Engineer: Start with the residue that stands out on this site: a tryptophan in a loop of the target, large, flat and aromatic, with a histidine and an arginine right after it. The target is a DUF2591 domain-containing protein from Pseudomonas, and the binder is a 93-residue minibinder.
Target sequence: MNRMVSVRTEELAGPALDWAIETIEGSPQPSAGQLQLFAQVDAEQLIEKYGVWVERGYHYPWLAATDKEPWHRMDGETRTIAVFRAVVWSKHGPNVKVPAELFQQ
Starting binder: SLKKFEIEVKSEEDLKEVLRRIVEAYLEENPDATYENLRRNAKDLYEEVEENKDVREAAKNAGREVDTEVGLERYMASLLSRVLDEVFREREQ

Analyst: That tryptophan is W71. In the starting model, helix 2 of the binder reaches it with A42, K43 and Y46, and helix 4 with E73, M76 and A77. Around it the target offers more aromatics, W53, Y58, H59 and Y60, and a charged area with E10, E11, D75 and R85. All of this, the effects on binding included, is estimated from modelled structures and remains untested by experiment.

Engineer: First candidate: V70G/A77V, both on helix 4. Is complex formation with the target favoured or disfavoured?

Analyst: Strongly disfavoured, by prediction. In the parent sequence, V70 touches target D67 and A77 lies against W71. With both substitutions, the model no longer places the binder reliably, so there are no new contacts to read. One possible reason is that valine is bulkier than alanine where the helix meets W71, but V70G changes too and the two can't be separated. The parent sequence stays.

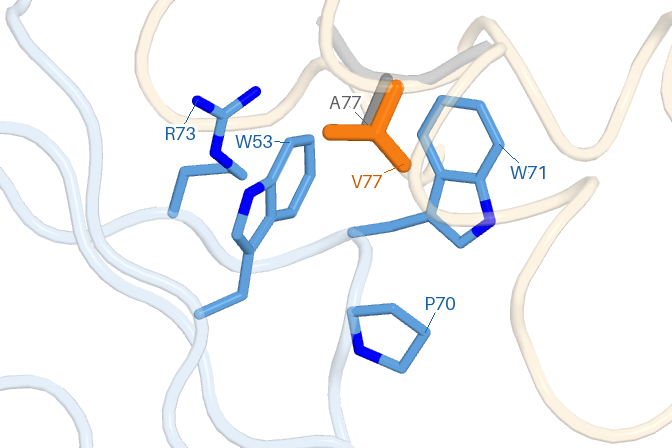
Close-up of A77V laid onto the earlier design's pose, with the old side chain gray, the new one orange, and target residues W53, P70, W71 and R73 blue. The close-ups each come from a single predicted structure, whose polar contacts are dashed; the discussion ignores those that don't recur across predictions.

Engineer: Next, S81D, further along helix 4. Up, down or flat?

Analyst: Up, the predictions say. S81 lies against target Y58 and hydrogen-bonds to R73. D81 gives up the R73 bond and instead hydrogen-bonds to the backbone of Y58. Nearby, binder Y35 now also meets Y60, while E36 and R82 gain hydrogen bonds to Y60 and Y58. The likely reason is that aspartate, longer than serine and charged, is a stronger polar partner here. S81D joins the parent sequence.

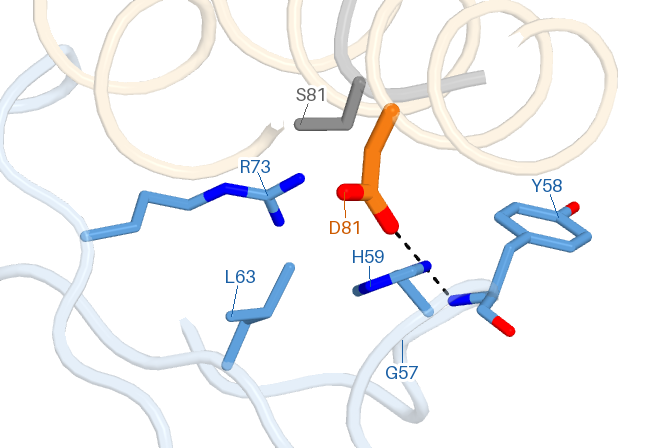
Close-up of S81D with target residues G57, Y58, H59, L63 and R73.

Engineer: Now helix 2: E36R/R39W. I need a binder at least as good as the parent sequence. Does this one clear that bar?

Analyst: No, it is predicted to fall far short. E36 hydrogen-bonds to target Y60, and R39 holds D75 through a salt bridge and also bonds to the backbone of R73. After the change, R36 takes over the salt bridge to D75, and W39 lies against Y60, L63, R73 and D75. D81 swaps its Y58 backbone bond for a salt bridge with R73. On paper those contacts look respectable, and they don't explain so large a drop. Neither substitution can be blamed alone. The parent sequence is unchanged.

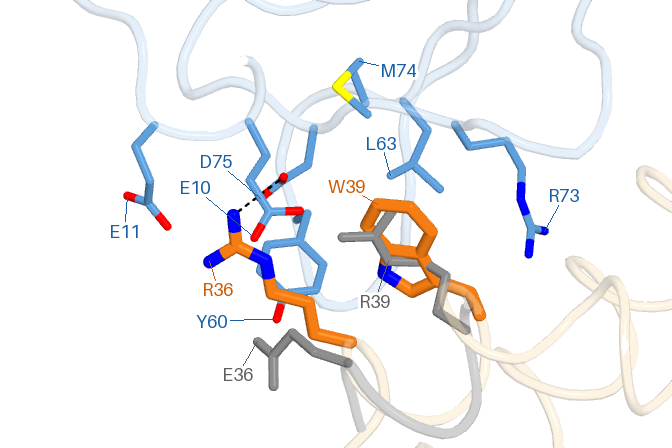
Close-up of E36R and R39W with target residues E10, E11, Y60, L63, R73, M74 and D75.

Engineer: Back to helix 4, with D81Q/R82Q. What's the verdict?

Analyst: Unfavourable, with much weaker predicted binding. D81 loses its hydrogen bond to the Y58 backbone, and Q81 rests on target L63 instead. R82, which bonds to Y58 and lies against it, becomes a glutamine with no lasting contact. D85 also loses its bond to H59. Glutamine is polar but uncharged, so the pair probably gives up charge that this area uses. How much each contributes is unknown, and the parent sequence stands.

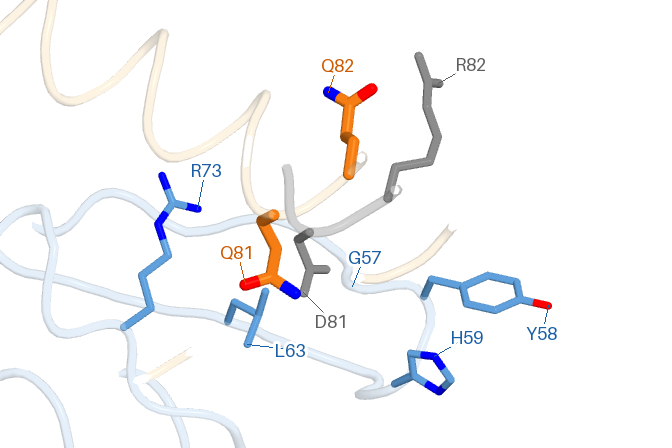
Close-up of D81Q and R82Q with target residues G57, Y58, H59, L63 and R73.

Engineer: Imagine a version that differs from the parent sequence only by A77K, on helix 4. How would its affinity for the target compare?

Analyst: Far lower, as modelled. A77 is a small residue lying against two target tryptophans, W53 and W71, and its backbone hydrogen-bonds to R73. With K77, the model finds no dependable placement for the binder. This is a single substitution, so the loss belongs to it. Presumably a long, charged side chain doesn't fit where a small one sits against two aromatic rings. A77 stays.

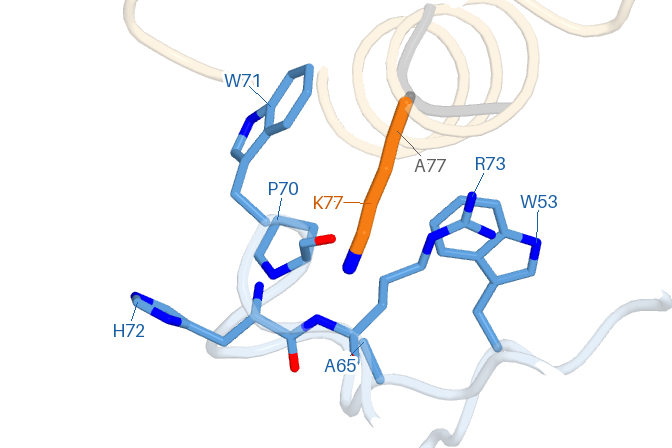
Close-up of A77K laid onto the earlier design's pose, with target residues W53, A65, P70, W71, H72 and R73.

Engineer: Two neighbours on helix 4, then: E73F/R74Y. Is complex formation favoured or disfavoured?

Analyst: Strongly disfavoured, according to the predictions. E73 lies against target W71, while R74 touches W53 and forms a salt bridge with D67. Swapping in two aromatics leaves the complex without a trustworthy model. R74Y does remove the positive charge that pairs with D67, which may matter, but E73F came with it, so the blame can't be assigned. Nothing carries forward.

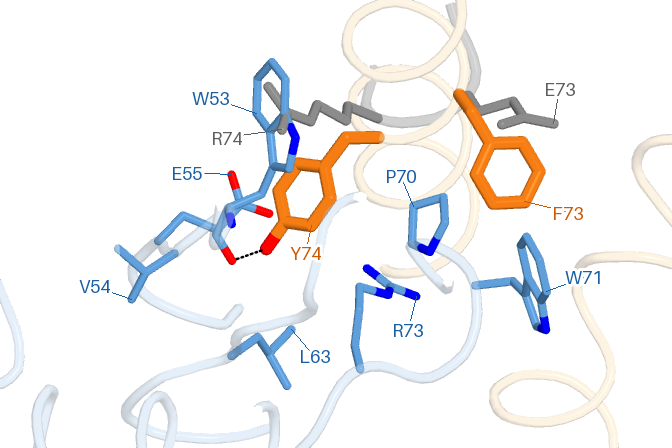
Close-up of E73F and R74Y with target residues W53, V54, E55, L63, P70, W71 and R73.

Engineer: On helix 2, E36A/R40F. Up, down or flat?

Analyst: Down, by a clear predicted margin. E36 hydrogen-bonds to target Y60, and A36 keeps only a faint touch there. R40 forms a salt bridge with E10, though it also sits near R8, which carries the same charge. F40 lies against E10 and W89 but can't replace the salt bridge. The probable cost is the lost polar pairing, shared between the two positions in some unknown proportion. D81 also lets go of the Y58 backbone. The parent sequence holds.

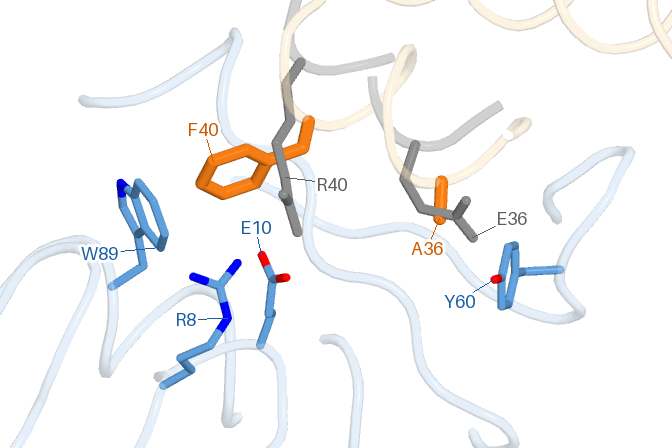
Close-up of E36A and R40F with target residues R8, E10, Y60 and W89.

Engineer: One from each helix: Y35N on helix 2 and S78I on helix 4. Does Y35N/S78I at least match the parent sequence?

Analyst: No, it is expected to land far below it. Y35 lies against target H59 and Y60, and S78 hydrogen-bonds to E55. With both changed, the predicted complex loses any clear arrangement. Asparagine has no aromatic ring to set against H59 and Y60, and isoleucine can't make a side-chain hydrogen bond to E55. Either loss could be behind the result. Both original residues remain.

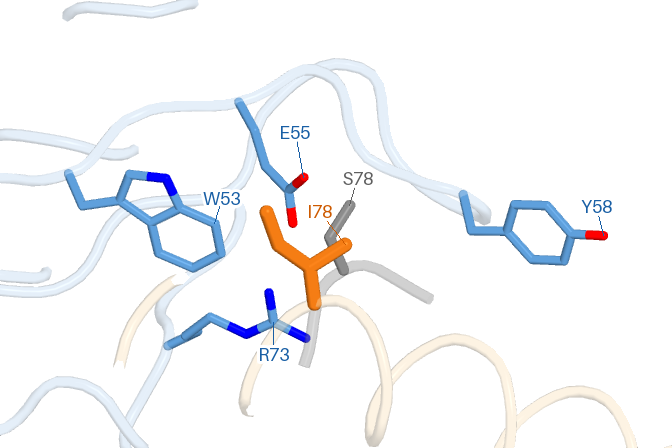
Close-up of S78I with target residues W53, E55, Y58 and R73.

Engineer: Y35 again, with a partner on the same helix: Y35Q/R39Y. What's the verdict?

Analyst: Unfavourable, with far weaker binding predicted. Y35 would again give up its ring beside target H59 and Y60. R39 would lose the charge behind its salt bridge to D75, along with its bond to the R73 backbone. No convincing pose comes out of the model. Y35 has now been replaced by two polar residues, each time with a large drop, but each time beside another change, so its importance is likely rather than shown. The parent sequence stays as it is.

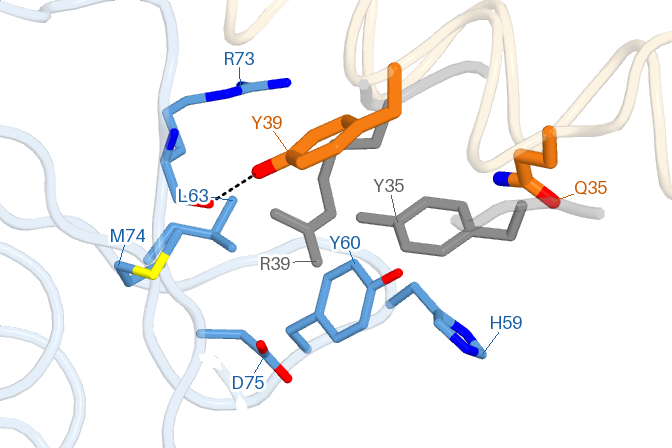
Close-up of Y35Q and R39Y with target residues H59, Y60, L63, R73, M74 and D75.

Engineer: Suppose the binder differs from the parent sequence only by E36R/E73M, one substitution on each helix. How would its affinity compare?

Analyst: Higher, in the predictions. E36 hydrogen-bonds to target Y60. R36 lies against Y60 and E10 instead and forms salt bridges with E11 and D75, despite having the like-charged R85 close by. E73 touches W71, and M73 touches both W71 and P70. A positive residue probably suits the acidic side of this area better than a negative one, and methionine is a more natural neighbour for a tryptophan than glutamate. The gain belongs to the pair, since neither is tested alone. E36R failed earlier beside R39W, so it isn't a guaranteed improvement in every setting. Both substitutions enter the parent sequence.

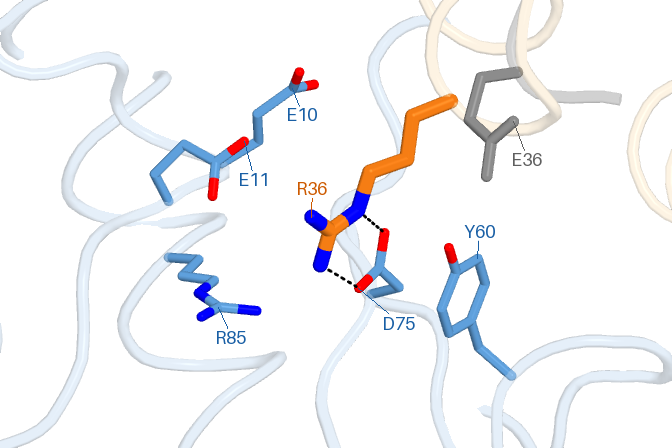
Close-up of E36R with target residues E10, E11, Y60, D75 and R85.

Engineer: N37D/R74Y, on helices 2 and 4. Favoured or disfavoured?

Analyst: Disfavoured, with a plain predicted loss. Position 37 has no lasting target contact before or after. Y74 gains plenty: it lies against W53, A65, D67 and P70 and hydrogen-bonds to the backbones of A65, T66 and D67. But the salt bridge from R74 to D67 is gone, and R36 loses its salt bridge with E11. More contacts don't mean a better prediction, and here they don't explain the result. N37D may also contribute. R74 stays in the parent sequence.

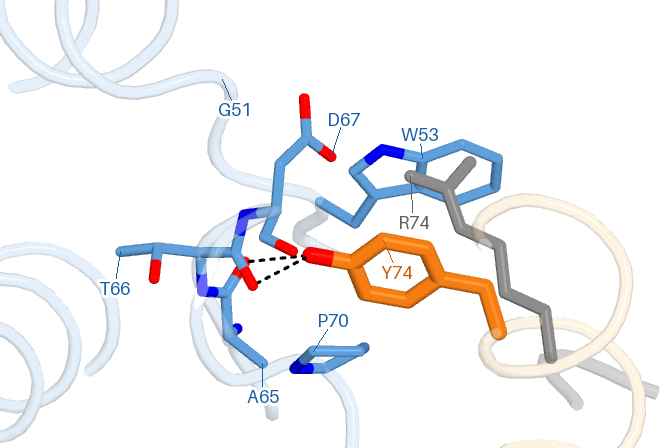
Close-up of R74Y with target residues G51, W53, A65, T66, D67 and P70.

Engineer: Y46L on helix 2 with D81Q on helix 4. Up, down or flat for Y46L/D81Q?

Analyst: Down, and by a wide margin as modelled. Y46 lies against target W71, and D81 bonds to the Y58 backbone while also touching Y58 and L63. With both replaced, the binder has no believable position on the target. Leucine is greasy but not aromatic, so it may be a poorer partner for W71. D81Q has appeared in two candidates, both far worse, though never by itself. The parent sequence is kept.

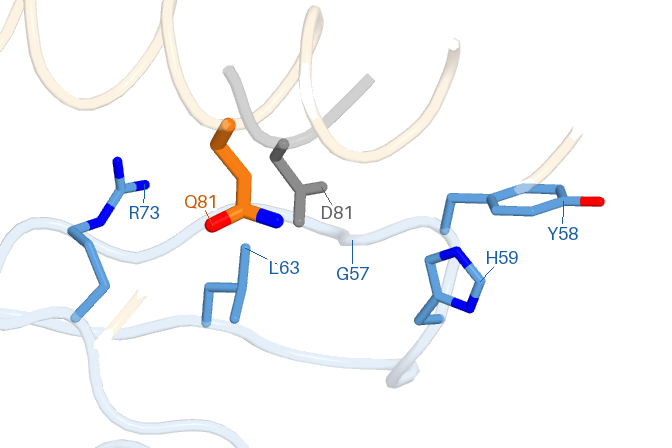
Close-up of D81Q with target residues G57, Y58, H59, L63 and R73.

Engineer: V70T/L80I, both on helix 4. Does it reach the level of the parent sequence?

Analyst: Yes, and it is predicted to surpass it. Neither original residue has a lasting target contact. T70 has none either, and I80 only grazes W71. The one other gain is that A77 lies against W71 again. These contacts are too slight to account for the improvement, and the two substitutions can't be told apart. V70T and L80I are carried forward.

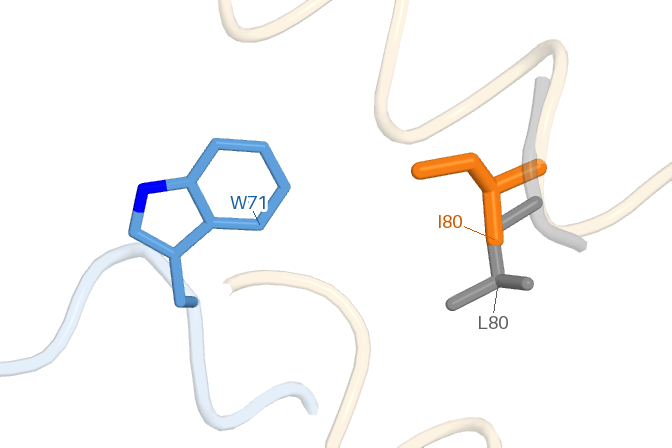
Close-up of L80I with target residue W71.

Engineer: A42K, alone, on helix 2. What's the verdict?

Analyst: Unfavourable: predicted binding is far weaker. A42 is a small residue against target W71, and with K42 the model can't hold the binder in a definite place. As a lone substitution, it carries the whole loss. The likely reason matches A77K: a long, charged side chain is a poor replacement for a small one close to W71. A42 remains.

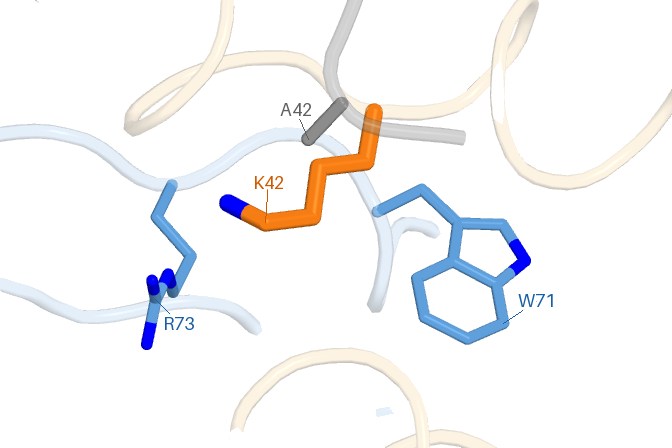
Close-up of A42K with target residues W71 and R73.

Engineer: A25E on helix 1 and R64A in a loop. If A25E/R64A were the only difference, how would affinity compare?

Analyst: Comparable, by prediction. Neither position has a steady target contact before or after, which fits the lack of effect. With nothing gained, the parent sequence isn't updated.

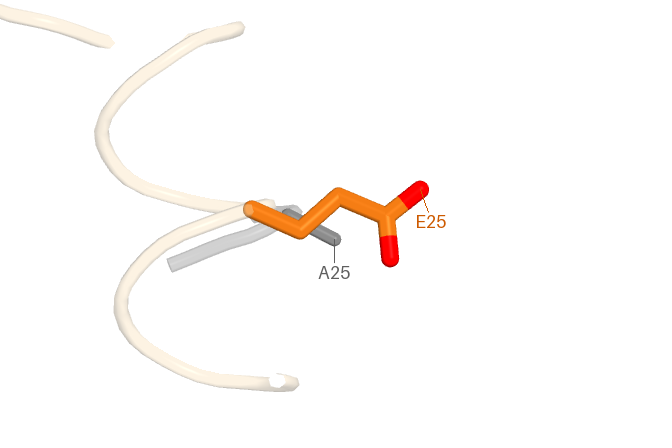
Close-up of A25E, with no target residue close enough to be drawn.

Engineer: R39W/T68P, on helix 2 and in a loop. Is complex formation favoured or disfavoured?

Analyst: Strongly disfavoured in the predictions. R39 touches target L63 and D75, forms a salt bridge with D75 and bonds to the R73 backbone. T68 has no steady contact. With both changed, the model yields no reliable complex. Either the lost charge at 39 or the rigid proline at 68 could be responsible, and this candidate alone can't say which. The parent sequence stays.

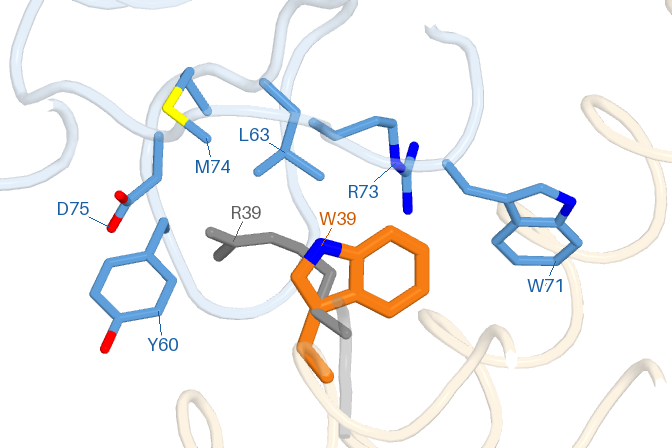
Close-up of R39W with target residues Y60, L63, W71, R73, M74 and D75.

Engineer: Then R39W by itself. Up, down or flat?

Analyst: Flat, as far as the predictions can tell. W39 gives up the salt bridge to target D75 and the bond to the R73 backbone, but lies against Y60, L63, R73 and D75. R36 adds a salt bridge with E10 and a hydrogen bond to Y60, while D81 loses its contacts with Y58. Broad aromatic contact probably offsets the lost charge. It also points to T68P, or its combination with R39W, as the source of the previous loss. A tie replaces nothing, so R39 is kept.

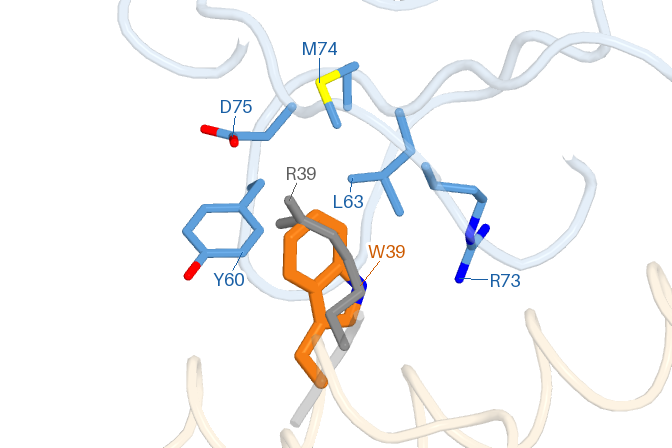
Close-up of R39W with target residues Y60, L63, R73, M74 and D75.

Engineer: Which sequence stands as the overall best?

Analyst: The one carrying S81D, E36R/E73M and V70T/L80I, predicted to be far better than the starting binder.
Final binder: SLKKFEIEVKSEEDLKEVLRRIVEAYLEENPDATYRNLRRNAKDLYEEVEENKDVREAAKNAGREVDTETGLMRYMASLIDRVLDEVFREREQ

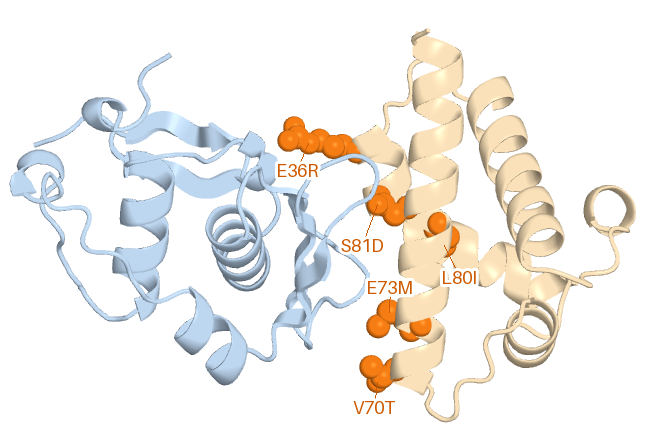
The whole final complex, with the target pale blue, the binder pale orange, and the side chains that differ from the start shown as orange spheres.

Engineer: So what does this target want from a binder?

Analyst: Around target W71, the predictions favour small residues at 42 and 77. Lysine at either, tested alone, costs a great deal. Y46 also lies against W71 and is best kept aromatic, though its one replacement came with D81Q. At 73, methionine looks suitable, with its credit shared with E36R.

Near H59 and Y60, keep the aromatic Y35; both polar replacements did badly, always in company. Toward E10, E11 and D75, positive side chains at 36 and 40 make sense, though R36 depends on its surroundings and R40 was only changed together with E36. Position 39 tolerates arginine or tryptophan in the final background.

At 81, aspartate is the best residue seen. It beats serine on its own, and glutamine appears only in poor pairs. Its bond to the Y58 backbone may help, but R39W loses that bond at no predicted cost. Keep R74, which tyrosine doesn't improve on in either pair, and S78, which bonds to E55.

Avoid long charged side chains against W71, and be wary of proline at 68, even though that loop position doesn't touch the target. Above all, don't judge a candidate by how many contacts it gains: R74Y gains several and is still predicted to bind less well.